Mutating a Minibinder Against a NUDIX Domain Protein

An arginine on a strand of our target, a NUDIX domain-containing protein from Streptomycetaceae, offers a binder a positive charge, a long flank to pack against and an accessible backbone. Our helical, 75-residue minibinder meets it with its second and third helices. Every structure and binding change here is a computational prediction, not an observation.

Target sequence: MTPHTPAGPVRAAGCVLWRRAPSGDGIELALVHRPKYGDWSWPKGKLNRAEREDARCGERRAARREVREETGMECELGAPLPTMRYLAQGRPKVVSYWAAEATDGEFAVNREVDRLLWLSPRDARRHLTYDHDRPLVDALLNTLHQVCD

Starting binder: DEKKEKIKELFKEFEKKVKKLVKKLKEENPDKEEIYDLYDKEAMKVEVYMNANGYAEEFQETMEKKDAKYAEIFE

Structure prediction before any mutation:
């Protein structure tokens, strides 16, 4: 009897989305608020079927799509960030992350997200709801330091 | 070459460590969250090396299969 549940972990993708601060110094990171859960986190979501079937680009495509859907922003993907593996509701989940520079767009309230905040790395670290999201701030900064130097 | 040989070695160590994690699942009342967190840590060791050396796509392709295998075992 073939199981009815999908084989393998839930696959998701997202970004640490960043921009140059309008004030002129440093960068800001985008956090999204989900009213259903009352939390602040990185934009991310599950891969759809076409993305799961795209072995080379599926996660990158999902990351761009989730940024667009949740933040309204177009972006340029940079370096991969650490993949997160954990149990969600008893089921293994794998979340792929990329550094992503915002290039264009505007936030609008949508089905999953009602607020977007652009925060300094320090403020983002403090504002994120979950401890497991916080190391991605440093991962992003390390990536930009290597590239921008 | 040297990098591919190192990658083979890293995956050998990964499988060795994960085999021990699978044994922990057979213990009475295993802590599945802790076991899966350790699995994540071991995968990350390989990821760091492969990403730094231009093998990010190969890592993702390889781990897709391993993640599927171990998801069924840890489930």
């Amino acid at each position: 009897m073939t199981p009815h549940t999908p084989a393998g972990p839930v696959r998701a993708a997202g970004c640490v989305l960043w921009r140059r601060a309008p004030s002129g110094d440093g960068i800001e990171l985008a956090l999204v608020h989900r009213p259903k859960y009352g939390d602040w986190s990185w934009p991310k979501g599950k891969l759809n079927r076409a993305e799961r079937e795209d072995a080379r680009c599926g996660e990158r495509r999902a990351a761009r799509r989730e940024v667009r859907e949740e933040t309204g922003m177009e972006c340029e993907l940079g370096a991969p960030l650490p993949t997160m593996r954990y149990l969600a509701q008893g089921r293994p989940k794998v979340v792929s992350y990329w550094a992503a520079e915002a290039t264009d767009g505007e936030f609008a309230v949508n089905r999953e997200v009602d607020r977007l905040l652009w925060l300094s790395p320090r403020d983002a670290r403090r504002h994120l709801t979950y401890d497991h999201d916080r190391p991605l701030v440093d991962a992003l900064l390390n990536t930009l330091h290597q590239v921008c130097d | 070459d040297e990098k591919k040989e190192k990658i083979k070695e890293l995956f050998k160590e990964f499988e060795k460590k994960v085999k021990k994690l699978v044994k922990k699942l057979k213990e009475e009342n295993p802590d599945k969250e802790e076991i899966y967190d350790l699995y994540d840590k071991e995968a990350m060791k390989v990821e760091v090396y492969m990403n730094a050396n231009g093998y990010a796509e190969e890592f993702q392709e390889t781990m897709e299969k391993k993640d599927a295998k171990y998801a069924e075992i840890f489930e």

That arginine is target Arg85. Each variant mutates the parent sequence, meaning the best binder so far.

Problem. In binder helix 2, Asp40 hydrogen-bonds to the backbone of target Arg85, and Glu47 to target Thr83. How does Asp40→His/Glu47→Pro change binding?

Solution. It sharply erodes predicted binding, and no reliable pose emerges. Proline probably disrupts the helix, though either mutation could be responsible.

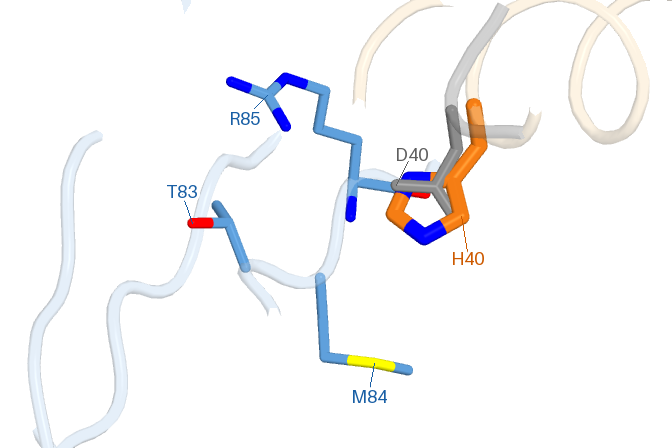
Asp40→His overlaid on the parent's pose near target Thr83, Met84 and Arg85, with the old side chain gray, the new orange and target residues blue. Throughout, dashed lines are the polar contacts of just the one model drawn; the description keeps to bonds found in a majority of the models.

Problem. Take the same partners of target Arg85 and Thr83. Does Asp40→Trp/Glu47→Asn gain or lose affinity?

Solution. It loses much of its predicted affinity and cannot be placed with confidence. Tryptophan may crowd the strand, while asparagine may fall short of target Thr83.

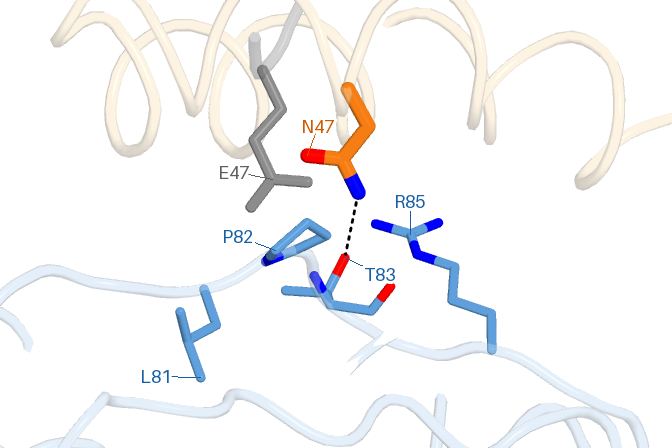
Glu47→Asn near target Pro82, Thr83 and Arg85.

Problem. Binder Ala68, in helix 3, grazes target Gly8 and Pro9, while the binder's terminal Glu75 has no lasting contact. Does Ala68→Glu/Glu75→Gln reduce affinity?

Solution. No, predicted affinity increases, and this becomes the parent sequence. Glu68 forms a salt bridge with target Arg11, Gln75 rests on target Pro92, and binder Glu64 gains a backbone hydrogen bond with Arg11. Charge pairing and added packing may both help.

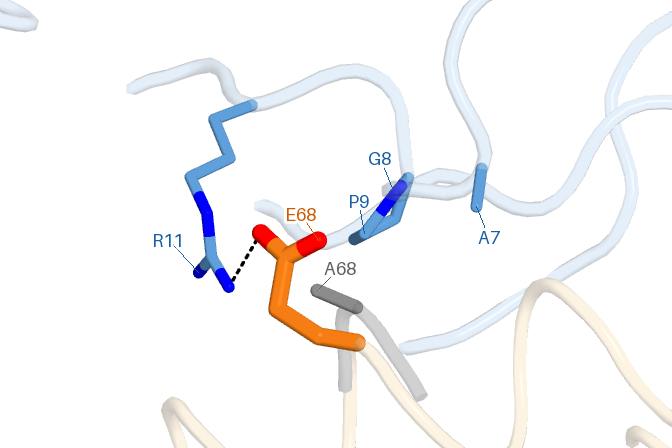
Ala68→Glu near target Gly8, Pro9 and Arg11.

Problem. Binder Asn51, in helix 2, brushes target Pro80, Leu81 and Pro82, and binder Glu68 pairs with target Arg11. What does Asn51→Ser/Glu68→Ile do to binding?

Solution. It greatly weakens modelled binding. Ser51 makes no steady contact, Ile68 lies against target Gly8, and binder Glu64 loses its backbone hydrogen bond. A looser hold on Arg11 may contribute, but we cannot separate that from the change at position 51.

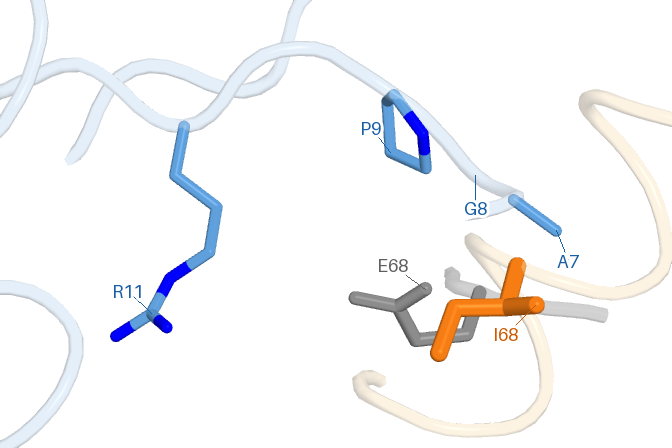
Glu68→Ile near target Gly8, Pro9 and Arg11.

Problem. Binder Tyr36, in helix 2, lies across target Arg85, Tyr86, Leu87 and Pro92, a turn from the backbone-binding Asp40. Does Tyr36→Gln/Asp40→Val gain or lose affinity?

Solution. It loses heavily in the prediction, leaving no dependable pose. Glutamine lacks the broad ring and valine's side chain cannot hydrogen-bond, so both contacts probably suffer.

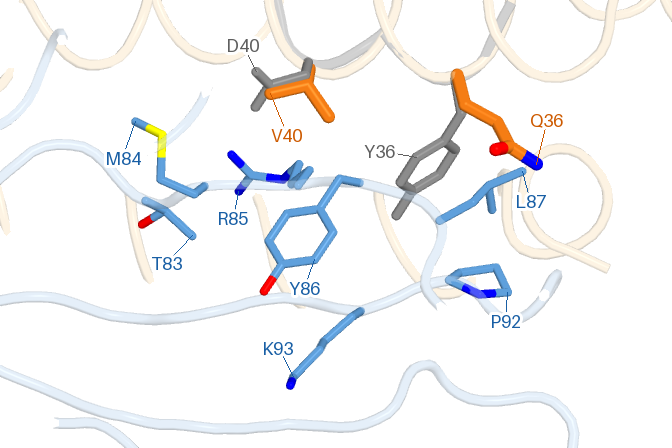
Tyr36→Gln/Asp40→Val overlaid on the parent's pose near target Arg85, Tyr86, Leu87 and Pro92.

Problem. Stay with those two binder residues beside target Arg85. Does Tyr36→Val/Asp40→Pro reduce affinity?

Solution. Yes, computed affinity falls steeply, and the pose is uncertain. Valine would cover less surface than tyrosine, and proline may distort helix 2.

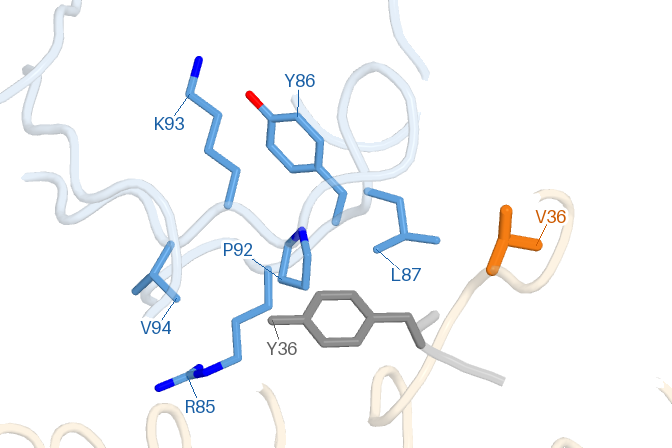
Tyr36→Val overlaid on the parent's pose near target Arg85, Tyr86, Leu87 and Pro92.

Problem. In binder helix 2, Glu33 skims target Leu87, while Glu47 rests on target Pro82 and bonds to Thr83 beside it. How does Glu33→Asp/Glu47→Asn change binding?

Solution. Predicted binding erodes severely, with no convincing pose. Both side chains shorten. Glu47 has more to lose and is the likelier cause, though it is not changed alone.

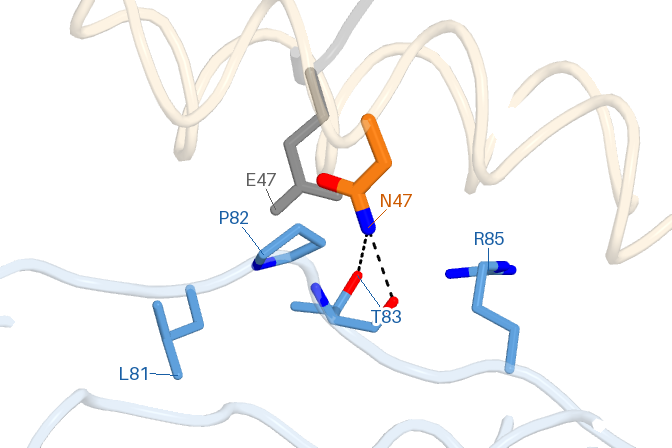
Glu47→Asn near target Leu81, Pro82 and Thr83.

Problem. Binder Glu64 and Glu68 both engage target Arg11 from helix 3. Does Glu64→Gly/Glu68→Ile gain or lose affinity?

Solution. It suffers a large predicted loss, and its placement is unreliable. Removing both acids probably leaves Arg11 without a partner, and glycine may also loosen the helix.

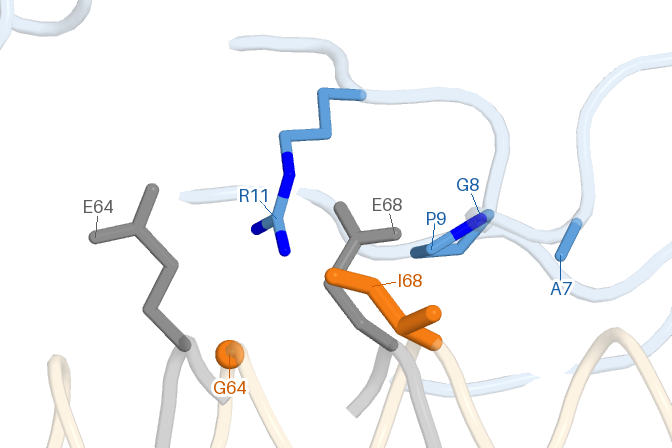
Glu64→Gly/Glu68→Ile overlaid on the parent's pose near target Gly8, Pro9 and Arg11.

Problem. Binder Gln60, in helix 3, hydrogen-bonds to target Thr83, and binder Glu68 still pairs with target Arg11. Does Gln60→His/Glu68→Ile reduce affinity?

Solution. No, predicted affinity seems steady, and the parent sequence stays. His60 lightly touches target Glu59, Thr83 and Ser96. Ile68 meets target Gly8, binder Asp67 gains contact with target Pro9, and binder Glu64 loses its backbone hydrogen bond. Apparently the salt bridge from position 68 can be spared or offset, so Ile68 alone need not explain the earlier losses.

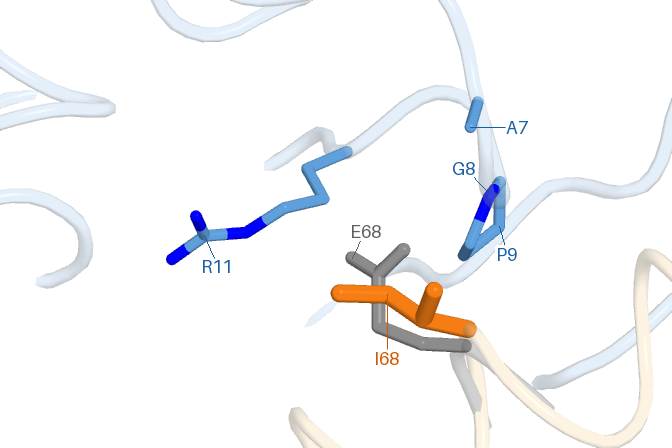
Glu68→Ile near target Ala7, Gly8, Pro9 and Arg11.

Problem. In the parent's helix 3, Glu57 has no stable contact and Gln60 bonds to target Thr83. What does Glu57→Asp/Gln60→Lys do to binding?

Solution. It boosts predicted binding, and both mutations are carried forward. Binder Asp57 forms a salt bridge with target Arg60. Binder Lys60 forms another with target Glu59, hydrogen-bonds to target Thr83 and Ser96, and leans on target Trp98. A long chain with a positive tip seems suited to this patch, though either mutation may supply the gain.

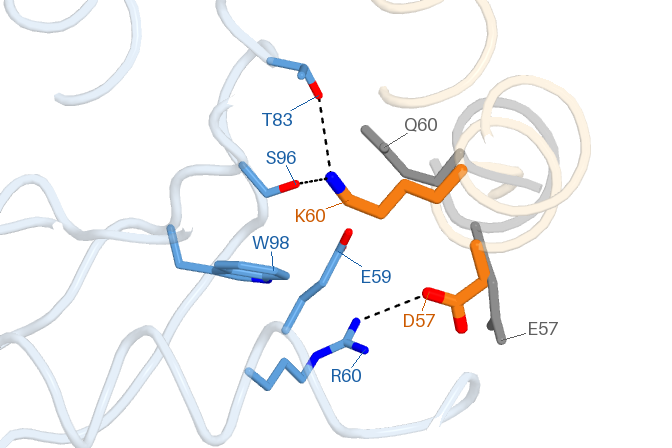
Glu57→Asp/Gln60→Lys near target Glu59, Arg60, Thr83, Ser96 and Trp98.

Problem. Return to binder Tyr36 and Asp40, which lie along the target's Arg85 strand. Does Tyr36→Ile/Asp40→Arg gain or lose affinity?

Solution. It loses a great deal of modelled affinity, and the binder shifts. Ile36 keeps only target Tyr86 and Leu87, while Arg40 touches Arg85 without the backbone hydrogen bond. Binder Ala43 and Met44 lose packing, although new contacts form with target Arg11 and Pro92. The missing ring and neighboring positive charges plausibly unseat helix 2.

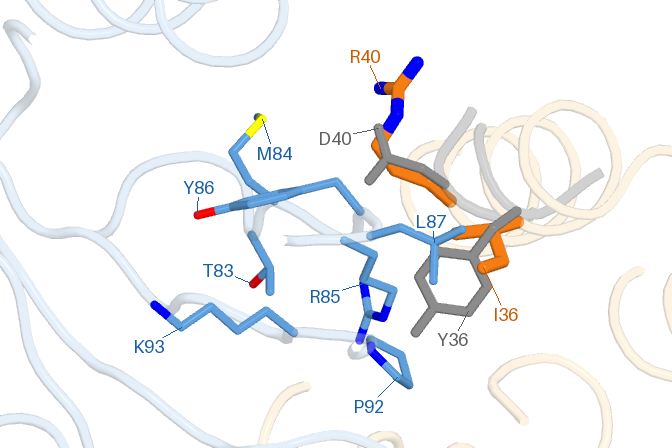
Tyr36→Ile/Asp40→Arg near target Arg85, Tyr86, Leu87 and Pro92.

Problem. In binder helix 3, Glu64 has its backbone hydrogen bond with target Arg11, and Glu72 just reaches target Ala7. Does Glu64→Asp/Glu72→His reduce affinity?

Solution. No, computed affinity is about level, so we keep the parent sequence. Asp64 adds a salt bridge with Arg11, and His72 settles against Ala7. These gains may be cancelled because Asp64 sits near the like-charged target Glu59, and packing on target Met84 and Trp98 is lost.

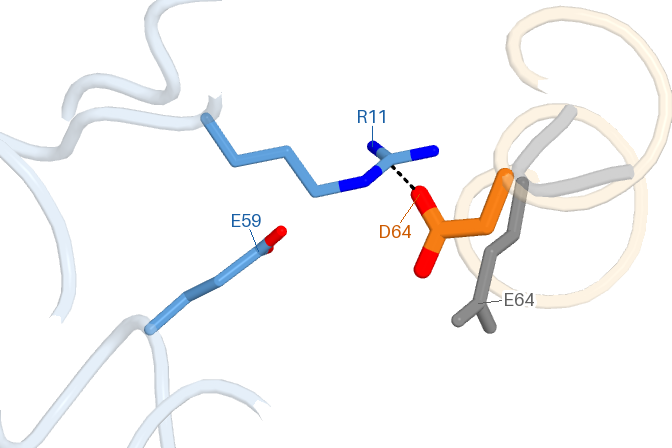
Glu64→Asp near target Arg11 and Glu59.

Problem. Binder Glu64 bonds with target Arg11, and the binder's terminal Gln75 rests on target Pro92. How does Glu64→Asp/Gln75→Trp change binding?

Solution. It erodes predicted binding. Trp75 reaches target Leu87 as well as Pro92, while the trade-offs seen with Asp64 recur. Comparison with the previous variant casts suspicion on tryptophan, but His72 is also absent, and the contacts do not explain the difference.

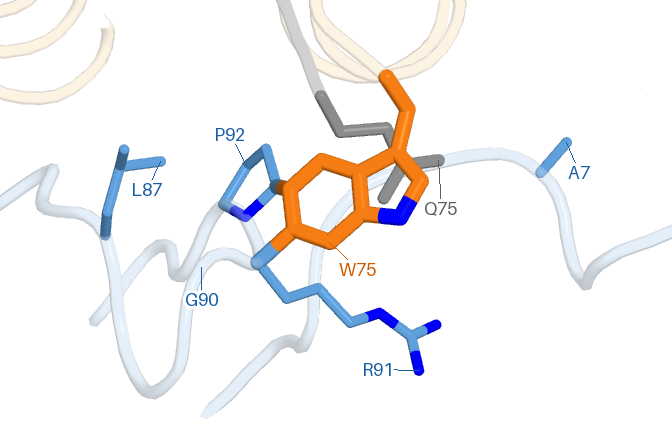
Gln75→Trp near target Leu87, Arg91 and Pro92.

Problem. Binder Tyr36 and Gln75 both touch target Pro92, and the tyrosine also covers target Arg85 through Leu87. Does Tyr36→Leu/Gln75→Ala gain or lose affinity?

Solution. It loses predicted affinity. Leu36 keeps the tyrosine's partners, but Ala75 has no lasting contact. Binder Phe74 picks up Pro92, while binder Ala43 leaves Arg85. The smaller side chains may fit less snugly.

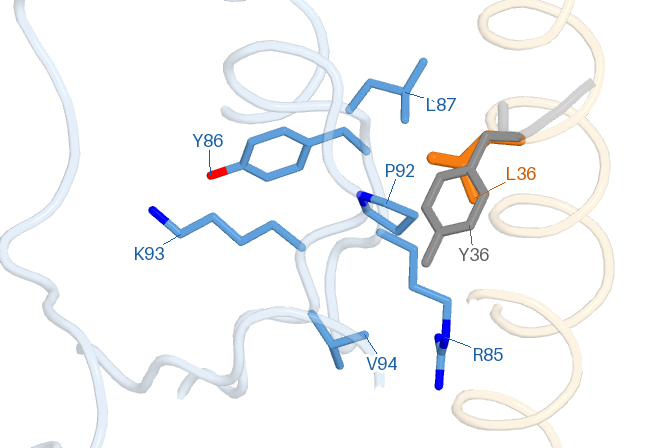
Tyr36→Leu near target Arg85, Tyr86, Leu87 and Pro92.

Problem. Binder Met44, in helix 2, sits against target Pro82 and Met84, while binder Glu68 meets target Gly8 and Arg11. Does Met44→Trp/Glu68→Asp reduce affinity?

Solution. No, expected affinity is roughly conserved, and the parent sequence stands. Trp44 keeps both neighbors and adds target Pro135, Asp68 retains the salt bridge, and binder Glu33 gains packing on target Leu87. There seems to be room for a larger hydrophobic group, without evident net benefit.

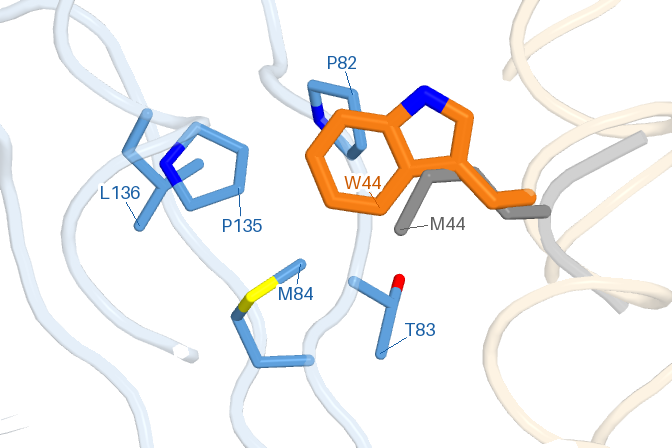
Met44→Trp near target Pro82, Met84 and Pro135.

Problem. Binder Tyr36 covers the target's Arg85 strand, and binder Phe59, in helix 3, grazes that arginine. What does Tyr36→Gln/Phe59→Asp do to binding?

Solution. It sharply weakens predicted binding, leaving no trustworthy pose. Replacing both rings with polar groups may cost packing at the interface and between the binder's own helices.

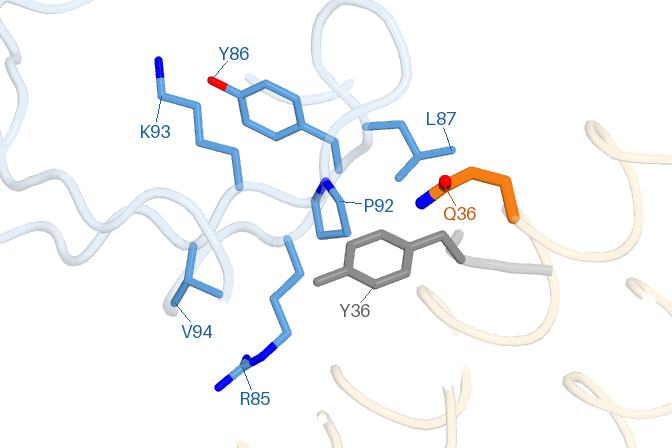
Tyr36→Gln overlaid on the parent's pose near target Arg85, Tyr86, Leu87 and Pro92.

Problem. Binder Asp40 bonds to the backbone of target Arg85, a residue that binder Phe59 only brushes. Does Asp40→Asn/Phe59→Tyr gain or lose affinity?

Solution. It gains predicted affinity and becomes the parent sequence. Asn40 preserves the hydrogen bond and packing, while Tyr59 adds a hydrogen bond to Arg85, presumably through its hydroxyl. We cannot divide the credit, but size and hydrogen bonding seem to matter more than negative charge at position 40.

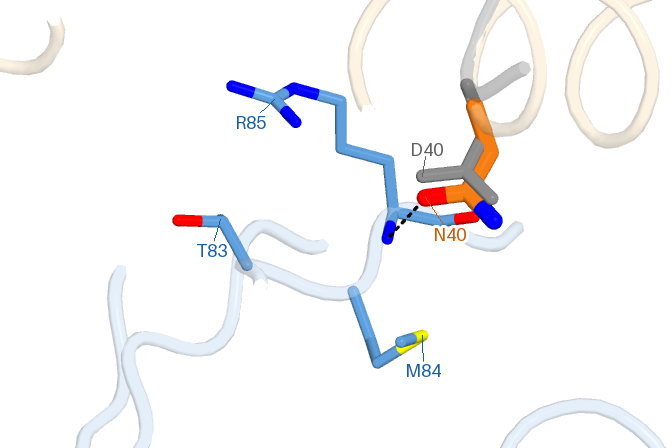
Asp40→Asn near target Thr83, Met84 and Arg85.

This last variant is the best overall and is predicted to bind far better than the start, with a confidently modelled interface. It carries Asp40→Asn/Glu57→Asp/Phe59→Tyr/Gln60→Lys/Ala68→Glu/Glu75→Gln.

Final binder: DEKKEKIKELFKEFEKKVKKLVKKLKEENPDKEEIYDLYNKEAMKVEVYMNANGYADEYKETMEKKDEKYAEIFQ

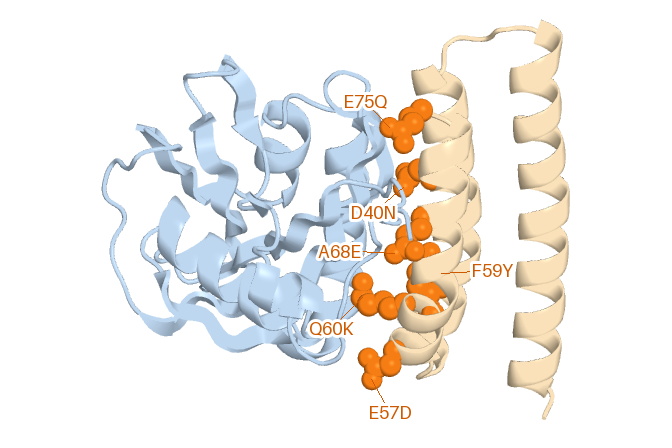
The whole final complex, with the target pale blue, the binder pale orange and side chains that differ from the start as orange spheres.

What, then, does this target want? Because the mutations come in pairs, our reading of each position is an inference. The predictions favor surrounding target Arg85: a broad ring at binder position 36, a small hydrogen-bonding side chain at 40, packing from Tyr39 and Ala43, a hydrogen bond from Tyr59 and a salt bridge from Asp67. Nearby, they favor binder Glu47 reaching target Thr83, and a hydrophobic residue at binder position 44 against target Pro82 and Met84.

Along helix 3, they favor binder Lys60 among target Glu59, Thr83, Ser96 and Trp98, and acids at binder positions 64 and 68 facing target Arg11, although the latter can be spared in one pairing. Binder Gln75 finishes the interface on target Pro92. Binder Asp57 accompanies a gain, but its salt bridge is not among the final contacts.

The predictions disfavor variants that put proline or glycine in the contacting helices, remove the ring at binder position 36, shorten binder Glu47, or place a bulky, branched or positive side chain at binder position 40. Extra contacts alone do not ensure better predicted binding, so weigh each new one against those it displaces.